Biochemist: The target is small ribosomal subunit protein uS9 from Mesoplasma florum: MAEKVIYRGTGRRKTSVAQVILTPGKGNIIVNGVPALEFFPYPTLVQDLEQPLVATGTEKDFDITVTVKGGGFTGQAGATRLGIARALLVASEDYRKGLRAVGLLTRDARIKERKKYGLRGARRAPQYSKR

The starting nanobody, numbered sequentially, is: QVQLQESGGGLVQAGGSLRLSCAASGRTISTYNMAWFRQTPGKEREFVAAIFGSDGSTLYADSVKGRLTISRGNAKNTVSLQMNVLKPDDTAVYYCAASDVGGFSGSRYWGQGTQVTVSS

The two are predicted to dock like this:
């Protein structure tokens, strides 16, 4: 029995609300009827909302339709990010570990880390500790 | 038309270091989102780290922060994963992945994987 598969998720960030629909597809992201790269004025906002897809390796597995209301573009991108993360969990609970590991299931996703140029190869990780 | 090949895996004692490399052929990957995943038998593939094509920012799983570092090669079409203070729990097959930036059609590419084994 072949049925259309639809996964839904809702995200909120400040006054912004995003309703997200995932369907199996090729990675198209449509926000309020237009491509995400046309809707958001800065490419980094689209990069921000893509984080759940990158963390699960699913960037090209779904077509994504977003209806977003309220707030400014930054809040809307954050709401969309959370909505995508939640819709991915509807698609498979197996994604929860990856999404939680990078903090994408919370309203305050402080997960990106910038490295200063020239420091990358010299740094040693902290030793595993009993803290 | 991008082909990815991982290298640098092997056996290492706990507390040791390894540097994984992912070489791309077919196209320049300097603008692609690049990521490392790992998988142990019987478990789902797990995100490790990513470096974004748009601005070079990075994303790390909490379990590897401060120990693993993802970077791009300058003149080489490569992405590296420096792995320090390795633990037995880091034992897995490590996969490199690449995709175009943005939400339009394109392809995602996976490498074949390289084994990392951390002995106690």
């Amino acid at each position: 029995m072949a049925e259309k598969v639809i996964y839904r998720g809702t995200g909120r960030r400040k006054t912004s609300v995003a309703q997200v629909i995932l369907t199996p597809g090729k990675g198209n992201i449509i926000v309020n009827g237009v491509p995400a790269l046309e809707f958001f004025p800065y490419p980094t906002l689209v990069q921000d909302l893509e984080q759940p897809l990158v963390a699960t390796g699913t960037e090209k597995d779904f077509d994504i339709t977003v209806t977003v209301k309220g707030g400014g573009f930054t809040g809307q991108a954050g709401a969309t990010r959370l909505g995508i993360a939640r819709a991915l969990l509807v698609a498979s609970e197996d994604y929860r570990k990856g999404l939680r590991a990078v903090g994408l299931l919370t309203r305050d996703a402080r997960i990106k880390e910038r490295k200063k140029y020239g420091l990358r190869g010299a740094r040693r990780a902290p030793q595993y500790s009993k803290r | 038309q991008v082909q990815l090949q991982e290298s640098g895996g092997g056996l290492v004692q706990a507390g040791g270091s390894l540097r994984l490399s992912c070489a791309a052929s077919g196209r320049t990957i300097s603008t692609y989102n690049m990521a490392w995943f790992r998988q142990t038998p019987g478990k789902e593939r797990e995100f490790v780290a990513a470096i974004f094509g748009s601005d070079g920012s990075t994303l790390y799983a909490d379990s590897v922060k401060g120990r693993l570092t993802i970077s791009r090669g300058n003149a080489k079409n490569t992405v590296s994963l420096q792995m320090n203070v390795l633990k037995p729990d880091d034992t897995a097959v490590y996969y490199c992945a690449a995709s175009d930036v943005g939400g339009f059609s394109g392809s995602r590419y996976w490498g074949q994987g390289t084994q990392v084994t951390v002995s106690s």

All structures and outcomes here are computed, not measured in an assay.

What do D100T and G103D do in the binder's CDR3?

Structural biologist: The pair scores far below the start. D100 only grazes target K60, while G103 lies lightly against target G27, N28, I29 and L37. The variant has no reliable placement. An aspartate may crowd glycine's space, but either replacement could be responsible.

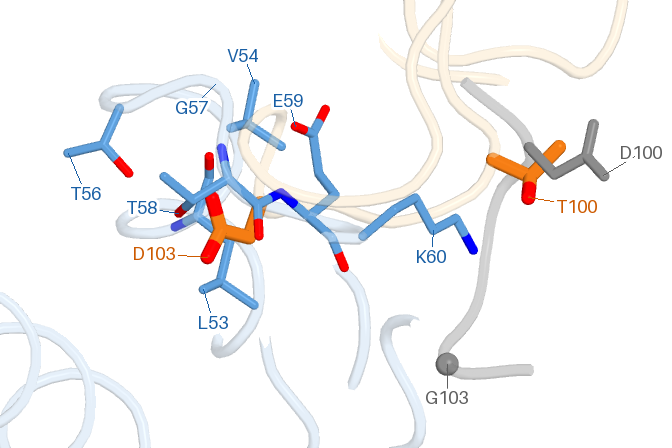
D100T and G103D near target E59 and K60, with old side chains gray, new ones orange and target residues blue. The close-ups each come from a single predicted structure, whose polar contacts are dashed; some don't hold up in repeat predictions, and the text doesn't count them.

Biochemist: And L59Q in CDR2 with G102F in CDR3?

Structural biologist: Predicted affinity falls sharply. L59 rests against target V102, and the backbone of binder G102 hydrogen-bonds to target E50. With the variant's position uncertain, both lost hydrophobic contact and added bulk are plausible causes.

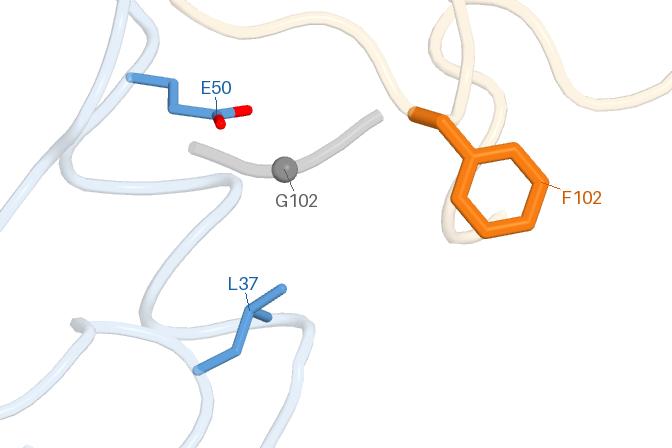
G102F with target L37 and E50.

Biochemist: What about G106D in CDR3?

Structural biologist: It is predicted to be harmful. G106 skims target K60, so an acid might seem suitable, but no dependable complex emerges. The loop may need glycine's flexibility.

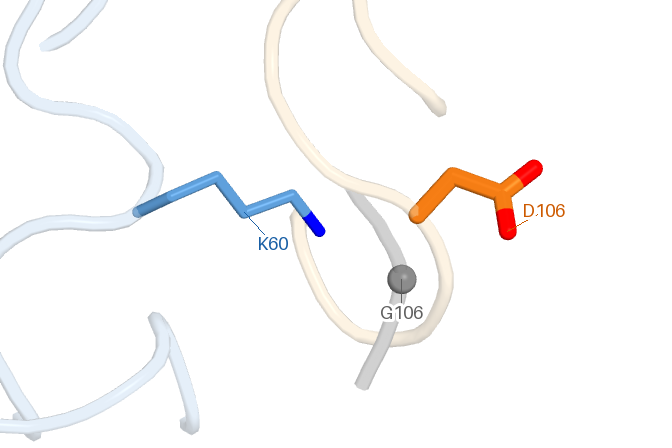
G106D beside target K60.

Biochemist: How does S57V fare in CDR2?

Structural biologist: It scores below the start. Serine hydrogen-bonds to target Q47 and K112. Valine has no hydroxyl for that, which may explain why its docking is uncertain.

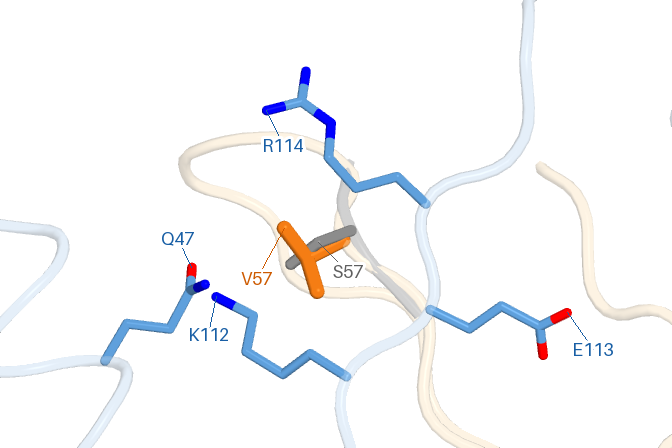
S57V with target Q47 and K112.

Biochemist: And R108N in CDR3?

Structural biologist: That is predicted to diminish binding greatly. Arginine lies against target G57, hydrogen-bonds to its backbone and forms a salt bridge with target D61. The variant finds no convincing fit, presumably because asparagine lacks the reach and charge.

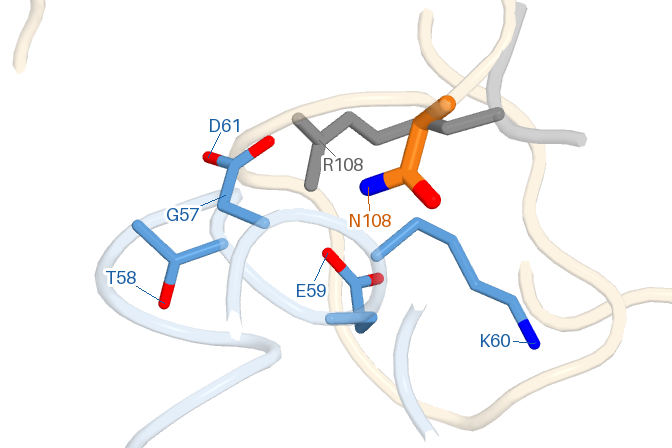
R108N near target G57 and D61.

Biochemist: What of N33D in CDR1 with F52Y in CDR2?

Structural biologist: They are far inferior by the score, with no trustworthy placement. N33 brushes target E50 and V54, and F52 sits against target Q47 and V54. Aspartate might repel E50, or tyrosine's hydroxyl might not fit.

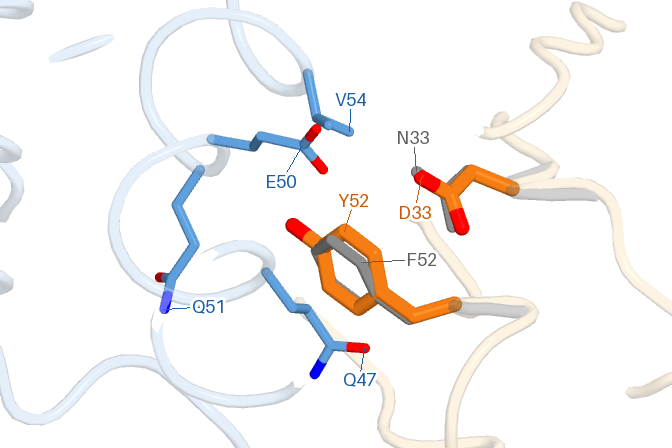
N33D and F52Y with target Q47, E50 and V54.

Biochemist: Suppose CDR3 takes V101R and F104D.

Structural biologist: Predicted affinity rises, making this the reference, the best design so far. V101 has no stable contact, whereas arginine lies against target I29 and E50, forms a salt bridge with E50 and hydrogen-bonds to the backbone of target G27 and E59, despite the like charge of target K60 nearby. D104 gives up phenylalanine's contact with target L37 and its backbone bond to K60. The binder also shifts, and its N33 bonds to target E59. Arginine looks the likelier contributor, but it is not isolated.

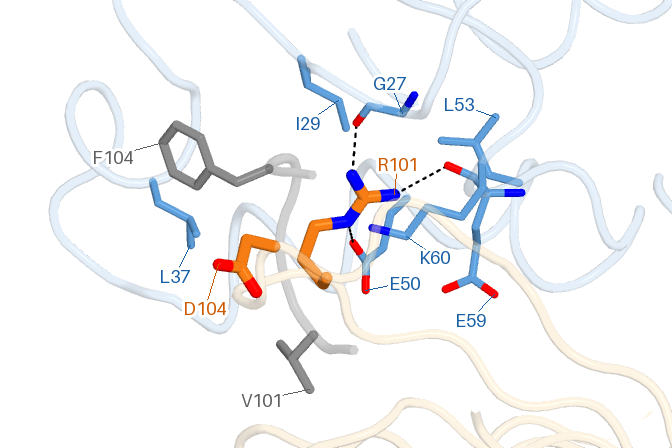
V101R and F104D among target I29, L37, E50 and E59.

Biochemist: What does A50W do in CDR2?

Structural biologist: It scores far below the reference. Alanine only just reaches target V54, and the tryptophan variant cannot be placed reliably. There is probably too little room for its rings.

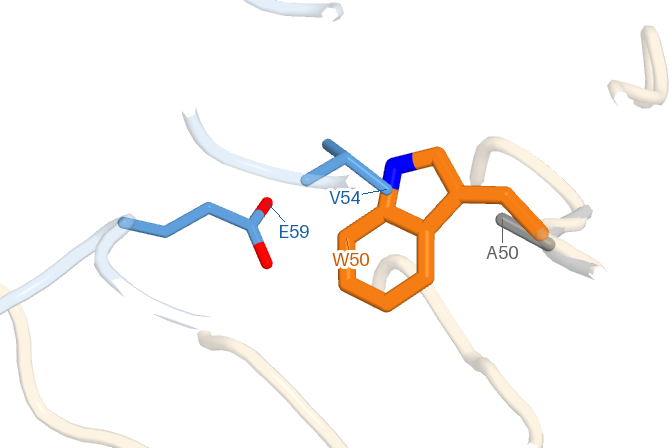
A50W near target V54 and E59.

Biochemist: And G53R, also in CDR2?

Structural biologist: It is predicted to diminish binding. Glycine has no lasting contact, and arginine merely grazes target E50. Meanwhile binder F37 loses target G57, and R101 loses its bond to target E59, suggesting a disturbance with little in return.

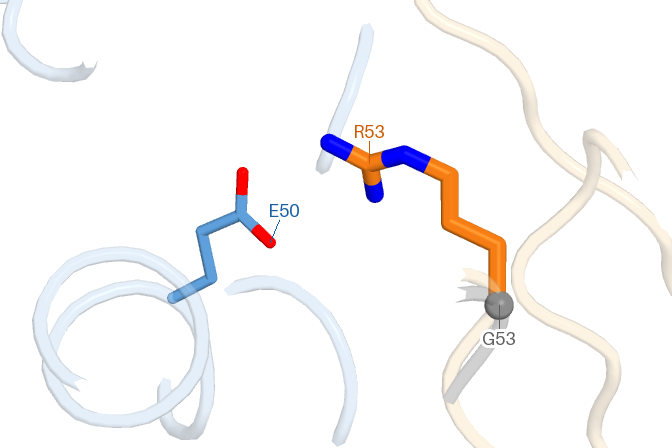
G53R beside target E50.

Biochemist: What happens with S105G in CDR3?

Structural biologist: It is predicted to be helpful and joins the reference. Serine has no consistent partner, but glycine's backbone hydrogen-bonds to target N28, perhaps because the loop bends more freely. Binder S57 gains a bond to target K112 and L59 reaches target I111, although binder E46 loses a salt bridge with target K97.

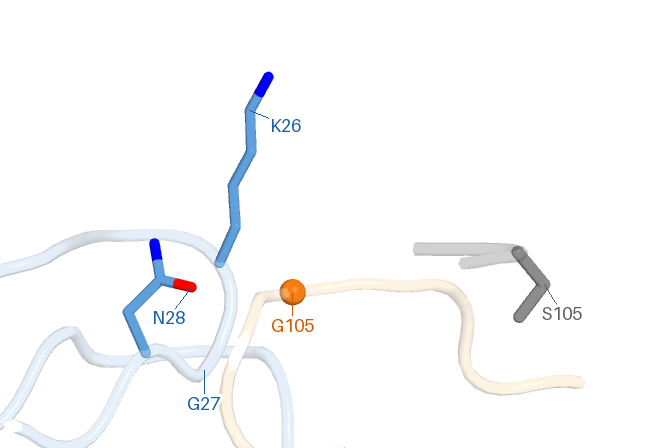
S105G with target K26, G27 and N28.

Biochemist: How about S57R with L59I?

Structural biologist: Predicted affinity falls steeply, and the docking becomes unreliable. The pair alters both the serine bonded to target Q47 and K112 and the leucine against target V102 and I111. Isoleucine is still hydrophobic, so shape might matter, but arginine could equally be the cause.

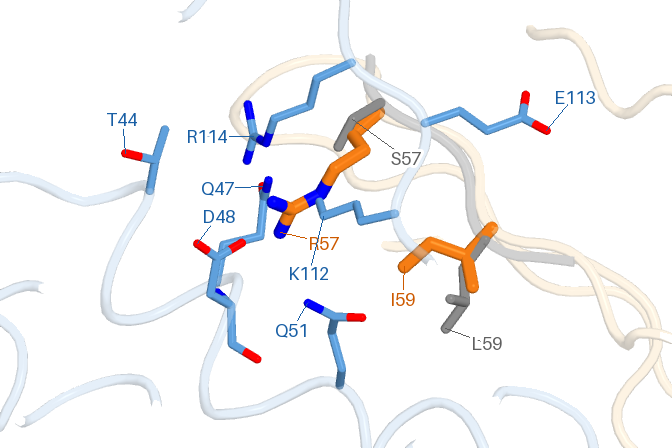
S57R and L59I near target Q47, D48 and K112.

Biochemist: And L59F with S99P in CDR3?

Structural biologist: These score far below the reference, without a credible fit. Phenylalanine may be too large for leucine's place by target V102 and I111. Alternatively, proline may distort the loop where S99 skims target E59 and K60.

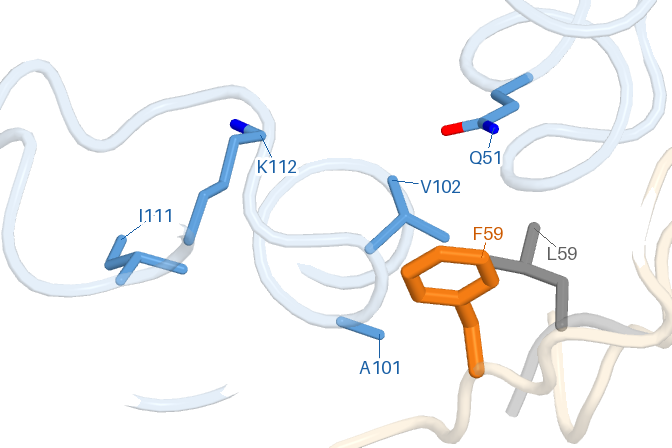
L59F near target V102 and I111.

Biochemist: What if S57R comes with G103V?

Structural biologist: That is inferior by the score. Arginine trades serine's bonds to target Q47 and K112 for a salt bridge with target D48. Valine loses glycine's backbone pairing with target I29. Binder L59 also leaves target I111, and R108 leaves target K60. The new bridge apparently cannot cover these losses.

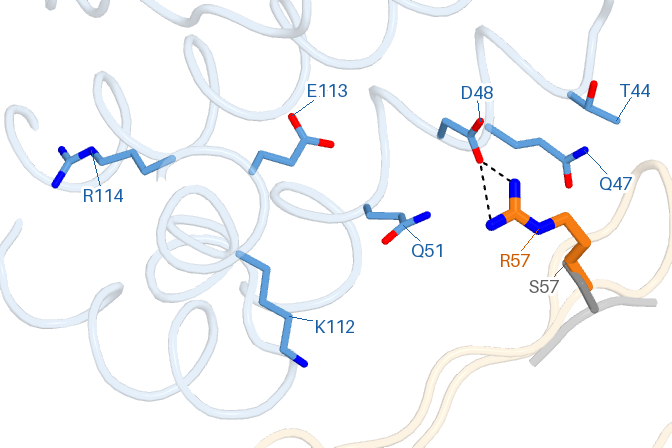
S57R with target Q47, D48 and K112.

Biochemist: What about D104F, restoring the original residue?

Structural biologist: It is predicted to boost binding and is carried forward. Aspartate only brushes target G27 and N28, while phenylalanine regains the contact with target L37 and the backbone bond to target K60. Binder R101 loses its contact and salt bridge with target E50, so covering the hydrophobic leucine seems worth more. This also suggests that V101R drives the earlier paired gain.

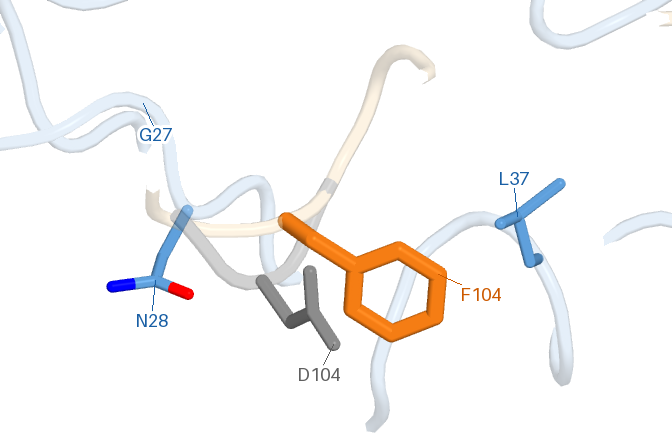
D104F with target G27, N28 and L37.

Biochemist: And S54F in CDR2 with D100L?

Structural biologist: The pair scores above the reference and replaces it. S54 hydrogen-bonds to target Q47. Phenylalanine bonds to it through the backbone and also lies against it and target L37 and P43. L100 keeps aspartate's backbone bond to target K60. Binder F52 gains target Q51, while N33 loses its bond to target E59. The added nonpolar contact is a plausible explanation, though neither replacement is tested alone.

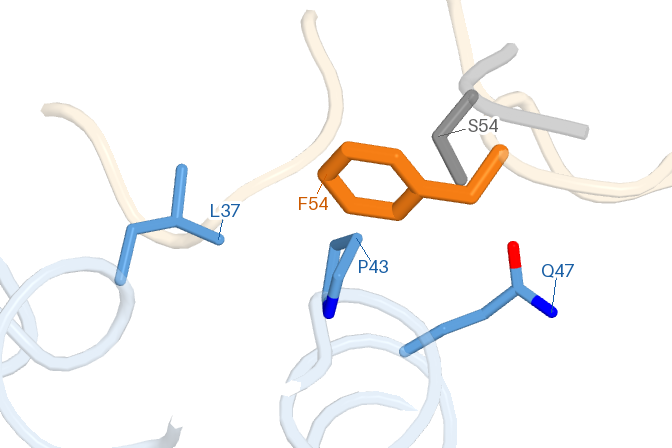
S54F with target L37, P43 and Q47.

Biochemist: What does F52Y do by itself?

Structural biologist: It is predicted to be very harmful. Phenylalanine nestles against target Q47, Q51 and V54, and with tyrosine the placement is uncertain. Only a hydroxyl is added, so the site probably lacks room or a partner for it.

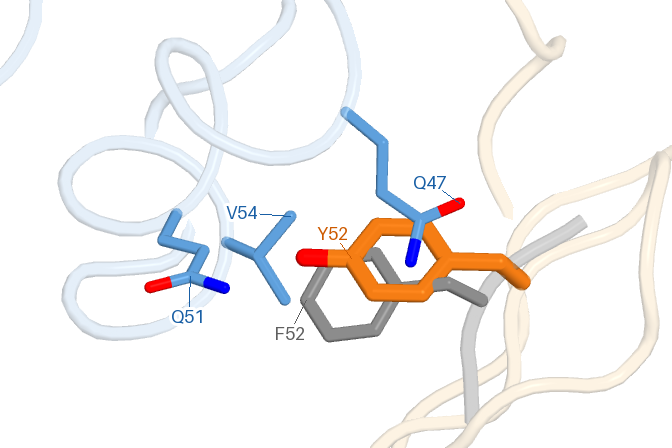
F52Y among target Q47, Q51 and V54.

Biochemist: And N33Y with G102N?

Structural biologist: Predicted affinity falls a long way, and no reliable complex appears. Binder N33 and the backbone of G102 both hydrogen-bond to target E50, so either larger residue could disrupt that arrangement.

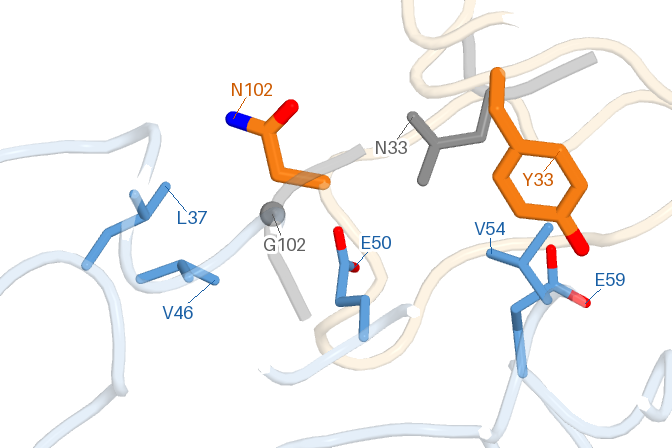
N33Y and G102N around target E50.

Biochemist: Which design comes out best overall?

Structural biologist: The one carrying S54F, D100L, V101R and S105G. It scores far above the start and has a confidently predicted interface: QVQLQESGGGLVQAGGSLRLSCAASGRTISTYNMAWFRQTPGKEREFVAAIFGFDGSTLYADSVKGRLTISRGNAKNTVSLQMNVLKPDDTAVYYCAASLRGGFGGSRYWGQGTQVTVSS

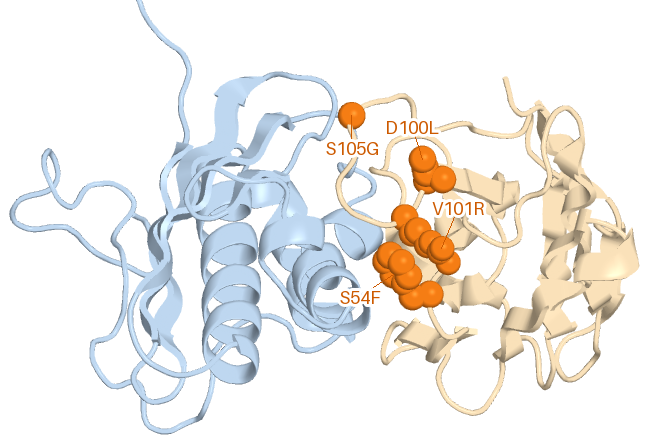
The final complex, target pale blue and binder pale orange, with side chains that differ from the start as orange spheres.

Biochemist: So what does this target want from a binder?

Structural biologist: The predictions favor hydrophobic cover with well-placed polar groups. Binder F54 and F104 cover target L37, F52 fits against target Q47, Q51 and V54, and L59 meets target V102. Framework F37 and F47 flank target A55. Among the polar residues, binder D55 and S57 bond to target Q47, N33 to E50, S99 to E59, and the long, positive R108 to D61.

In CDR3 they favor glycines at 102, 103, 105 and 106, whose backbones bond to target E50, I29, N28 and K26 respectively. L100 and R101 come with predicted gains, but L100 bonds only through its backbone and R101 shows no steady final contact, so their side-chain roles remain unclear.

In the binder, they argue against bulk at 50 and 53, a hydroxyl on F52, valine at 57, aspartate at 104 or 106, and asparagine at 108. Replacing N33, L59, G102 or G103 also looks risky, though that evidence comes only from pairs. A new salt bridge is no guarantee of a predicted gain when hydrophobic contacts or backbone bonds are lost.